The binder covered a patch of strands, loops and a short helical stretch on an Mss4-like protein from Plectosphaerella, a surface mixing aromatic and aliphatic side chains with scattered charges.

Target sequence: MAALIARCYCGDTTVTLPNTPKTASRCNCSFCARAGAVWAYFPAGTLRIEAKSGRNAASTDGTRSHYFCGRCGMHTHGDIPNYGNSTEEQGGRVEKVNLNMVDHLDWTTVTVEDVDGKNLW

Starting nanobody sequence: QVQLQESGGGLVQPGGSLTLSCAASGYTDGILAMGWFRQAPGKENEGVAAIRTRGGITTYADSVKGRFTISRDNAKDTVYLRMNSLKPEDTAIYYCASLSLDLREQYLTQYWGQGTQVTVSS

The two are predicted to dock like this:
Amino acid sequence: MAALIARCYCGDTTVTLPNTPKTASRCNCSFCARAGAVWAYFPAGTLRIEAKSGRNAASTDGTRSHYFCGRCGMHTHGDIPNYGNSTEEQGGRVEKVNLNMVDHLDWTTVTVEDVDGKNLW
Amino acid sequence: QVQLQESGGGLVQPGGSLTLSCAASGYTDGILAMGWFRQAPGKENEGVAAIRTRGGITTYADSVKGRFTISRDNAKDTVYLRMNSLKPEDTAIYYCASLSLDLREQYLTQYWGQGTQVTVSS
Repeated sequence: MAALIARCYCGDTTVTLPNTPKTASRCNCSFCARAGAVWAYFPAGTLRIEAKSGRNAASTDGTRSHYFCGRCGMHTHGDIPNYGNSTEEQGGRVEKVNLNMVDHLDWTTVTVEDVDGKNLW
Repeated sequence: QVQLQESGGGLVQPGGSLTLSCAASGYTDGILAMGWFRQAPGKENEGVAAIRTRGGITTYADSVKGRFTISRDNAKDTVYLRMNSLKPEDTAIYYCASLSLDLREQYLTQYWGQGTQVTVSS
């Protein structure tokens, strides 16, 4: 299976994906719309991340992480709690990558699901 | 796939109360949040209330704060919307929705119920 590389504009942050996602999510909430993000989700530990100057635009409650390059400002990846865990105290995390950071992605192979975060989520 | 079944709608007088419920079934392991949207005739869909699976954090539209309460039972697959002090402008079809993460398919999506009518007649 082909590995993909997502990178910020300046190259200081790279994220290696183990496979090409066939589906992705676009949230219309204030943060995601401004970040220009189309997210693909991965189990923790499957992305290889190298970030020389990365910073975290954490959510207000600190539970969600949105990493961006401290040099060029691009939002490249993040992680959220795995809320689907039946024991909330033992929940792991789920990683995500902004597919707009992937060079030469063939968008005709990716189905993008819209999520209405603006009005509720 | 997640299936959502609403119940509890009906006709009520202004100032009255109703409780809606929504039971989720199917692949529920990835449900991150559940909530309620509503649509009145001739109006856009409006978010009403949501509750996150982890931590039970709730959000409410400004128009319903102090009057509506969302809760989730211990099983985590059923949510309730207790609606107090109902007004004619609360008249709408109320839809249950889930925000669901599917790691096998690597995406986040929404599922919707069929809707239940709430009518507050003056």

At the outset, the nanobody's CDR3 lay along the target strands around Thr23 and Tyr41, while CDR1 and CDR2 met target Tyr83. Framework and CDR residues together surrounded target Leu120 and Trp121.

Structures and outcomes alike were computed, with prediction rather than experiment deciding each verdict. Every step mutated the parent, meaning the best nanobody so far, and was compared with it. Numbering is sequential along each chain and follows no antibody scheme.

## Step 1: position 31

Changing isoleucine 31 to phenylalanine in CDR1 left predicted binding about the same, and the parent stayed. Isoleucine had only grazed target Tyr83 and Gly84, and phenylalanine merely brushed Tyr83, so the larger ring apparently found little to grip.

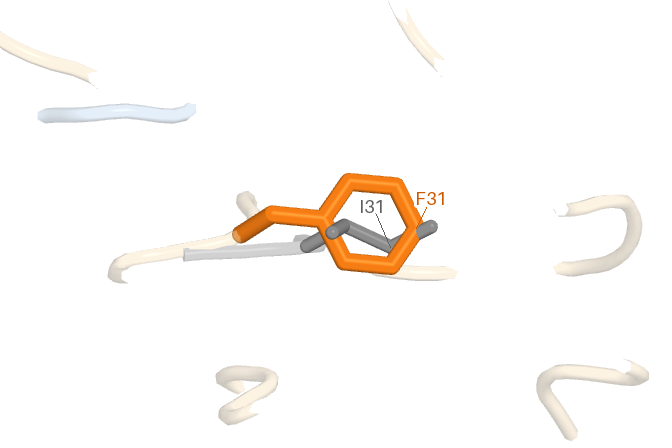
Isoleucine 31 (gray, old) to phenylalanine (orange, new), with no target residue (blue in other close-ups) near enough to draw. These views use one predicted model apiece and draw its polar contacts as dashes; the text follows the consensus of the predictions, so the two can differ.

## Step 2: position 54

Arginine 54 to leucine, in CDR2, was predicted to strengthen binding and was carried forward. Arginine had rested against target Tyr83, whereas leucine also reached target Thr63 and Pro81. A compact hydrocarbon probably suited these largely nonpolar surfaces better than a long, charged chain.

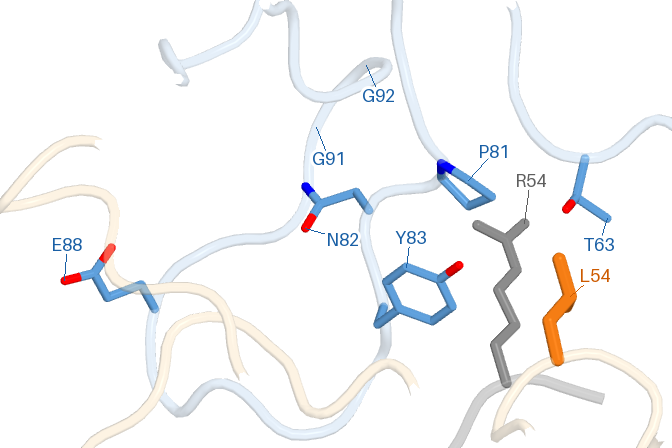
Arginine 54 to leucine, beside target Thr63, Pro81 and Tyr83.

## Step 3: positions 32 and 50

Leucine 32 to isoleucine (CDR1) with alanine 50 to leucine (CDR2) was predicted to impair binding, and both were dropped. Residue 32 kept target Tyr83 and added Trp121, while residue 50 stayed against target Leu120 and Trp121. Framework Phe37, however, lost target Gly117, Lys118 and Trp121. This step alone could not assign blame.

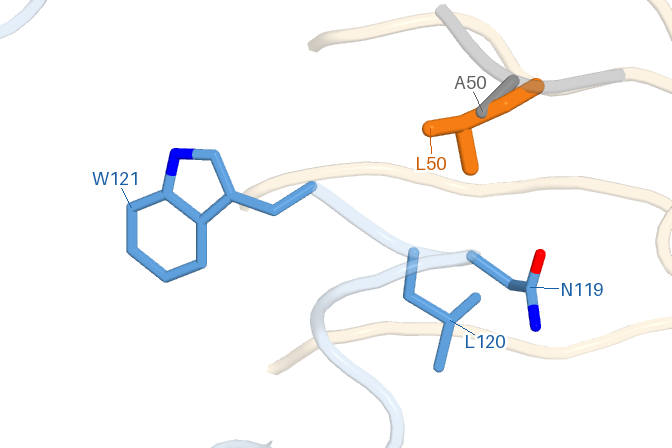
Alanine 50 to leucine, near target Asn119, Leu120 and Trp121.

## Step 4: position 50

Alone, alanine 50 to leucine made little difference to predicted binding and was not kept. The leucine met target Trp121 but no longer Leu120, which binder Trp112 picked up. Binder Phe37 lost the same contacts as before, so the previous penalty more likely came from isoleucine 32, at least in that pairing.

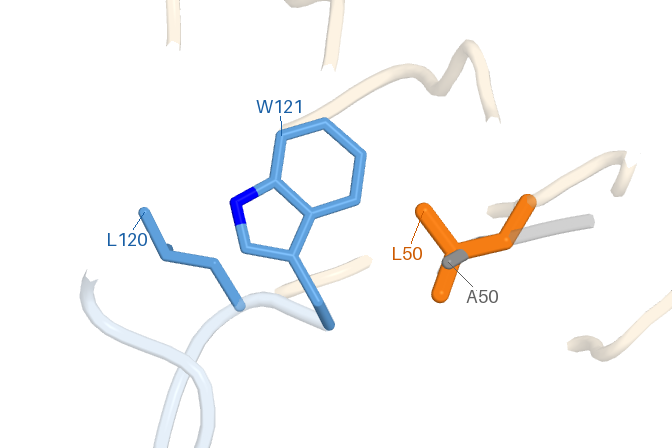
Alanine 50 to leucine, with target Leu120 and Trp121.

## Step 5: positions 30, 32 and 106

A variant combining glycine 30 to serine, leucine 32 to isoleucine and glutamine 106 to asparagine was predicted to bind more weakly and was discarded. In CDR3, the shorter amide preserved the backbone hydrogen bond with target Tyr41. Binder Ser30 had no stable partner, and binder Arg52 lost its salt bridge to target Asp61, one possible cost.

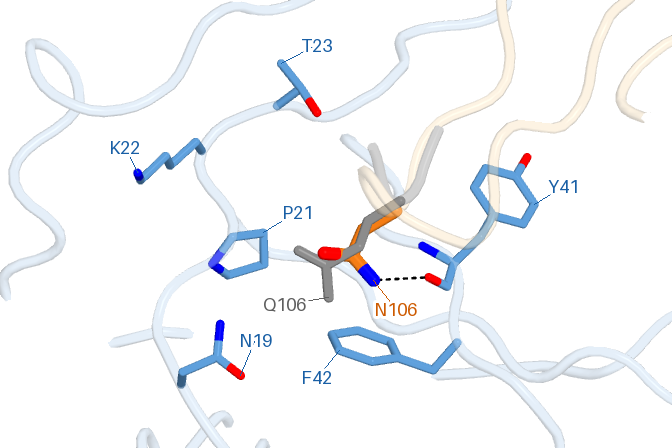
Glutamine 106 to asparagine, among target Pro21, Tyr41 and Phe42.

## Step 6: positions 30, 31 and 32

Glycine 30 to serine, isoleucine 31 to leucine and leucine 32 to isoleucine were together predicted to weaken binding, so the parent remained. Their own contacts with target Tyr83 looked unchanged, but binder Thr53 left that ring and binder Leu54 left target Thr63. Reshaping CDR1 may have disturbed neighbouring CDR2.

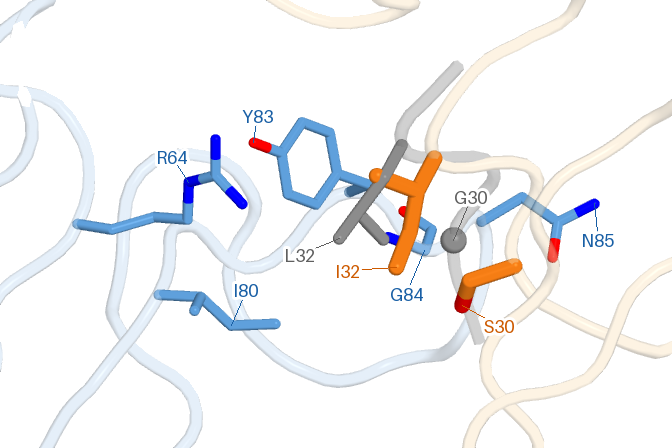
Leucine 32 to isoleucine and glycine 30 to serine, near target Arg64 and Tyr83.

## Step 7: position 30

By itself, glycine 30 to serine was predicted to impair binding and was set aside. Its glancing contact with target Tyr83 vanished, and binder Leu54, Ile57 and Ala97 lost target Thr63, Asp61 and Trp121, respectively. Glycine permits unusual backbone shapes, which may have mattered in this parent.

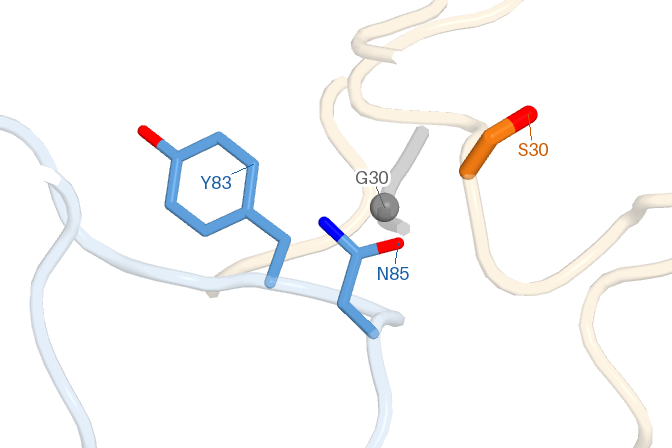
Glycine 30 to serine, with target Tyr83 and Asn85.

## Step 8: positions 53 and 105

Threonine 53 to asparagine (CDR2) plus glutamate 105 to asparagine (CDR3) was predicted to weaken binding, and neither was retained. Residue 53 still leaned on target Tyr83, and residue 105 still skimmed target Thr23. The contacts did not explain the result.

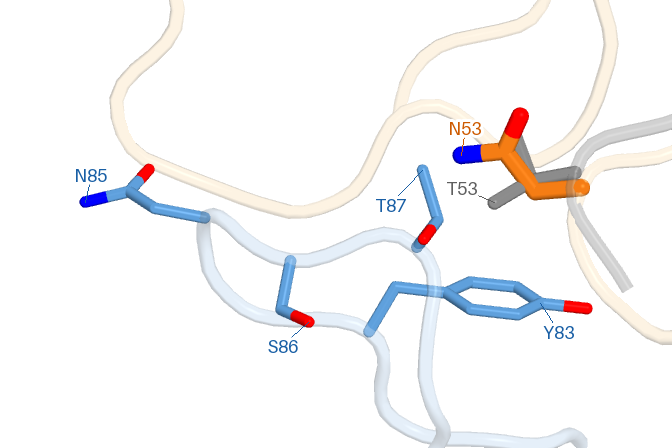
Threonine 53 to asparagine, beside target Tyr83 and Asn85.

## Step 9: positions 97 and 107

With alanine 97 to tryptophan and tyrosine 107 to lysine, both in CDR3, the design was predicted to bind far more weakly and was rejected. Lysine formed a salt bridge with target Glu113 but gave up tyrosine's packing against target Thr23 and Ala24. Residue 97 switched from target Trp121 to Leu120, and the binder shifted, perhaps because the bulky indole lacked room.

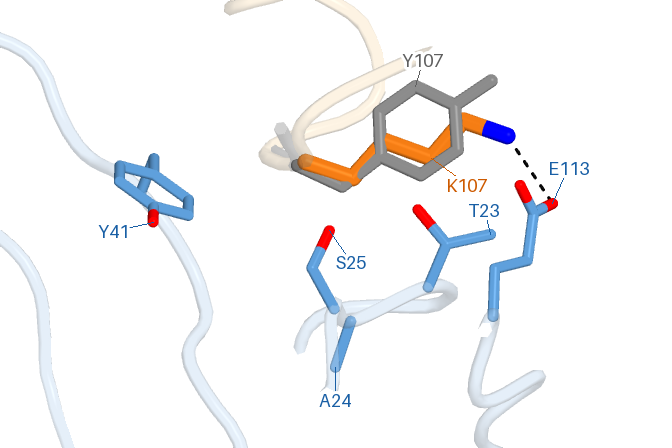
Tyrosine 107 to lysine, near target Thr23, Ala24 and Glu113.

## Step 10: positions 27, 54 and 99

Tyrosine 27 to isoleucine, leucine 54 to methionine and leucine 99 to glutamate were predicted to impair binding greatly, and none survived. Residue 27 had no lasting contact either way, and methionine lost target Thr63. In CDR3, glutamate paired with target Arg64 but remained against Trp121, which lost its hydrogen bond to binder Gln110. Placing charge at a nonpolar contact may have cost more than the salt bridge repaid.

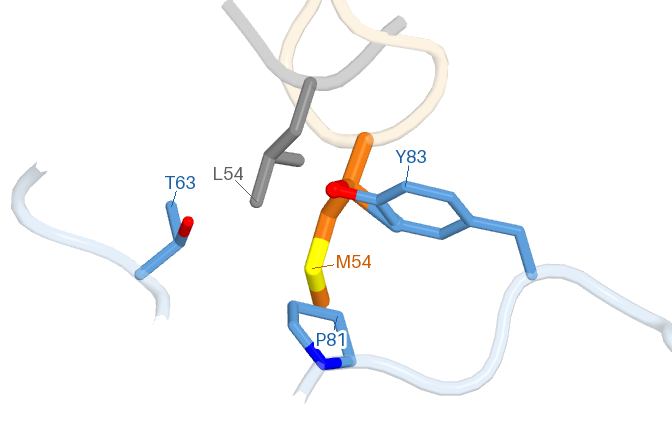
Leucine 54 to methionine, with target Thr63, Pro81 and Tyr83.

## Step 11: positions 53, 57 and 107

Combining threonine 53 to isoleucine, isoleucine 57 to threonine and tyrosine 107 to phenylalanine was predicted to weaken binding sharply, leaving the parent in place. Phenylalanine kept tyrosine's partners, but residue 53 nearly let go of target Tyr83 and residue 57 lost target Asp61. That suggested trouble in CDR2, though no mutation was isolated.

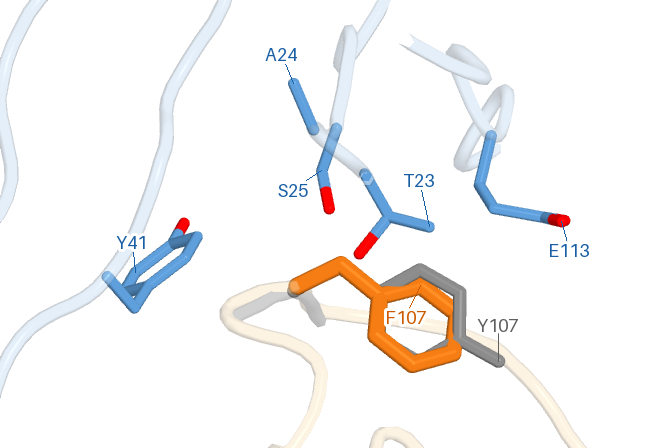
Tyrosine 107 to phenylalanine, beside target Thr23, Ala24 and Glu113.

## Step 12: positions 34 and 97

Methionine 34 to tryptophan (CDR1) with alanine 97 to phenylalanine was predicted to impair binding and went no further. Residue 34 lost its faint contact with target Trp121, and residue 97 again traded that tryptophan for target Leu120. As in step 9, crowding was plausible.

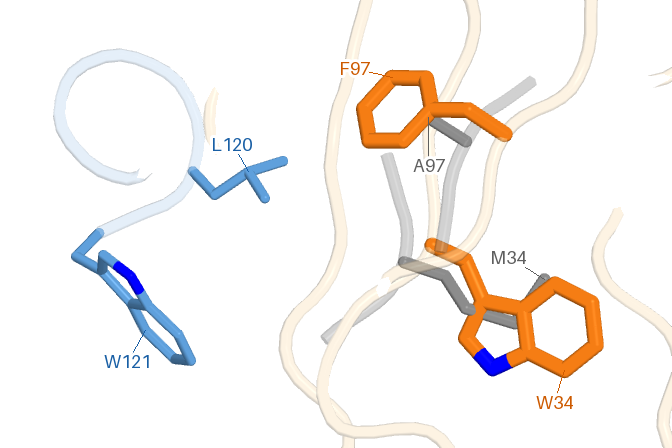
Alanine 97 to phenylalanine and methionine 34 to tryptophan, near target Leu120 and Trp121.

## Step 13: positions 32 and 108

The variant carrying leucine 32 to aspartate and leucine 108 to phenylalanine was predicted to bind more weakly and was abandoned. Yet aspartate added a salt bridge to target Arg64 and a hydrogen bond to Tyr83, while phenylalanine in CDR3 added target Ile80. Stripping water from aspartate, or losing binder Gln110's hydrogen bond to target Gly117, may have outweighed these gains.

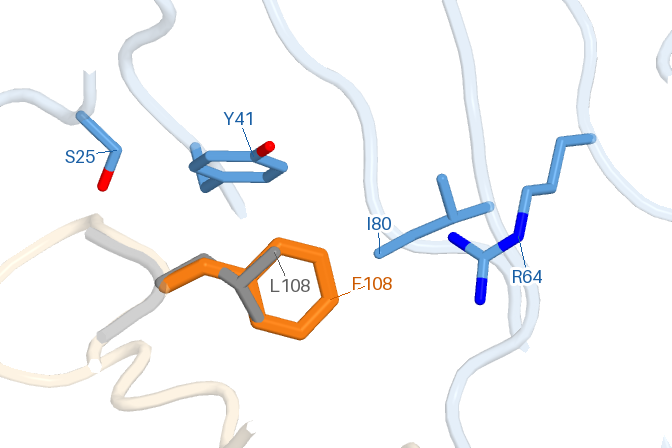
Leucine 108 to phenylalanine, among target Ser25, Tyr41 and Ile80.

## Step 14: positions 35, 52 and 98

Glycine 35 to aspartate, arginine 52 to leucine and serine 98 to asparagine were predicted to weaken binding severely and were discarded. The variant could not be placed reliably, so its contacts were unknown. Leucine could not replace arginine's salt bridge to target Asp61, and the other mutations put larger polar groups where the parent had grazed target Trp121. Either might have contributed.

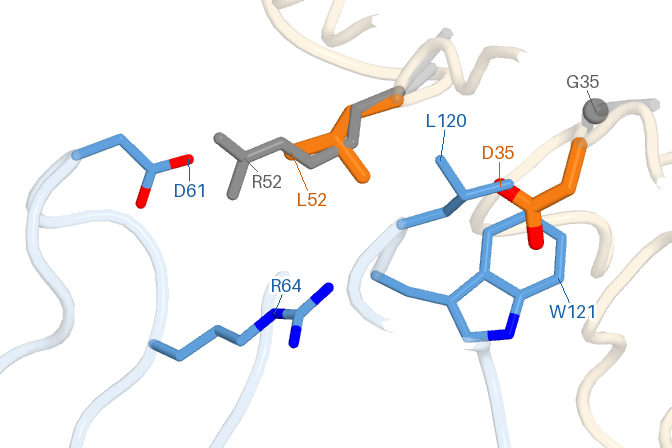
Arginine 52 to leucine and glycine 35 to aspartate, laid onto the parent's pose near target Asp61, Arg64 and Trp121.

## Step 15: positions 30, 105 and 107

Glycine 30 to serine, glutamate 105 to arginine and tyrosine 107 to arginine were jointly predicted to improve binding, giving a new parent. The binder shifted, and serine now hydrogen-bonded to target Asn82 and the backbone of Tyr83 and Gly84. Both arginines gained hydrogen bonds to target Thr23, residue 105 through its backbone, and residue 107 kept its packing. Positive charge may have suited nearby target Glu113. Given step 7, serine's effect either depended on context or was outweighed.

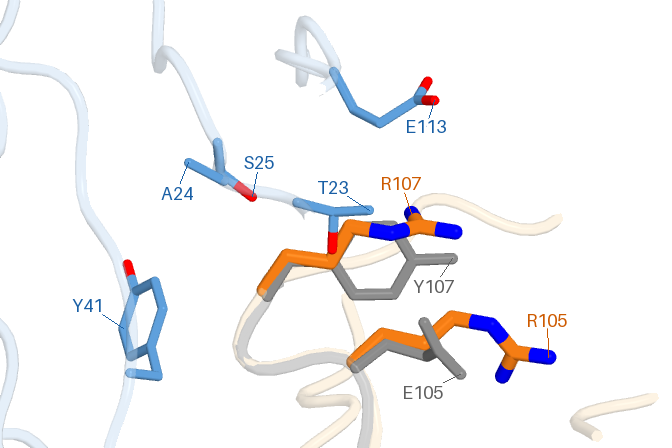
Tyrosine 107 and glutamate 105 to arginine, near target Thr23, Ala24 and Glu113.

## Step 16: positions 107 and 108

Arginine 107 to serine with leucine 108 to isoleucine was predicted to strengthen binding, and both were kept. Serine held on to target Thr23 and Ala24 and hydrogen-bonded to Glu113, which also gained a salt bridge from binder Arg105 and a hydrogen bond from binder Thr109. Isoleucine retained target Tyr41 and the backbone bond to Ser25 but lost Val115. The smaller serine may have let this polar network assemble.

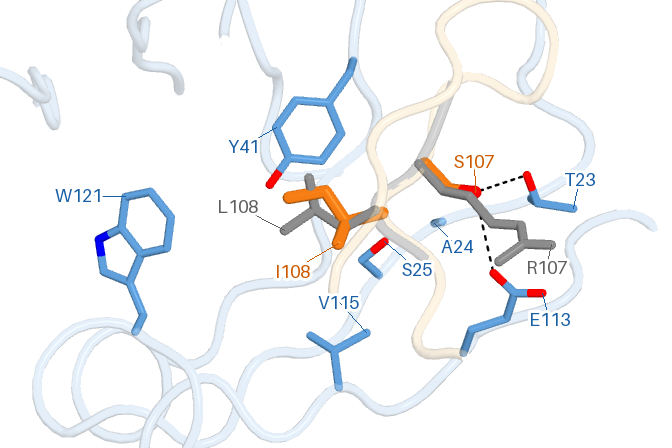
Arginine 107 to serine and leucine 108 to isoleucine, with target Thr23, Tyr41 and Glu113.

## What the predictions favored

The best design came from step 16 and was predicted to bind far more tightly than the start. It carried Ser30, Leu54, Arg105, Ser107 and Ile108 as its changes.

Final sequence: QVQLQESGGGLVQPGGSLTLSCAASGYTDSILAMGWFRQAPGKENEGVAAIRTLGGITTYADSVKGRFTISRDNAKDTVYLRMNSLKPEDTAIYYCASLSLDLRRQSITQYWGQGTQVTVSS

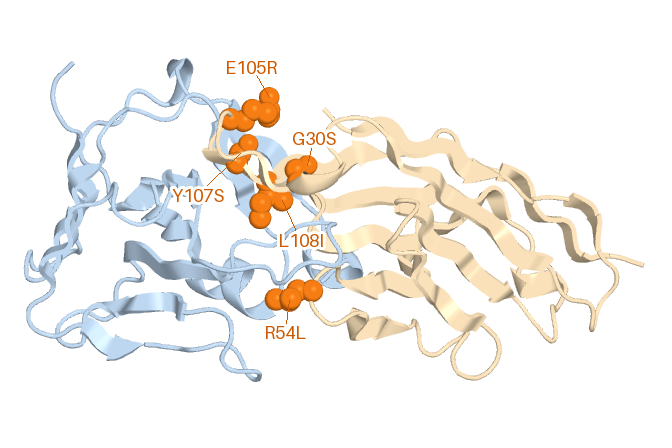
The final complex, with the target pale blue, the binder pale orange and side chains that differ from the start as orange spheres.

The predictions favored a CDR3 with aliphatic side chains at 101, 103 and 108 against target Tyr41, held by backbone hydrogen bonds from 105, 106 and 108. Target Glu113 was best met by arginine at 105 and small hydroxyl side chains at 107 and 109. Around target Tyr83, the preference was for leucines at binder 32 and 54, with Arg52 retained opposite target Asp61.

Near target Leu120 and Trp121, the favored binder kept small residues at 33, 35 and 97 and hydrophobic ones at 37 and 99. The predictions argued against aromatic bulk at 97, acids at 32, 35 or 99, isoleucine at 32 and removal of Arg52, although each of those warnings came from combined mutations.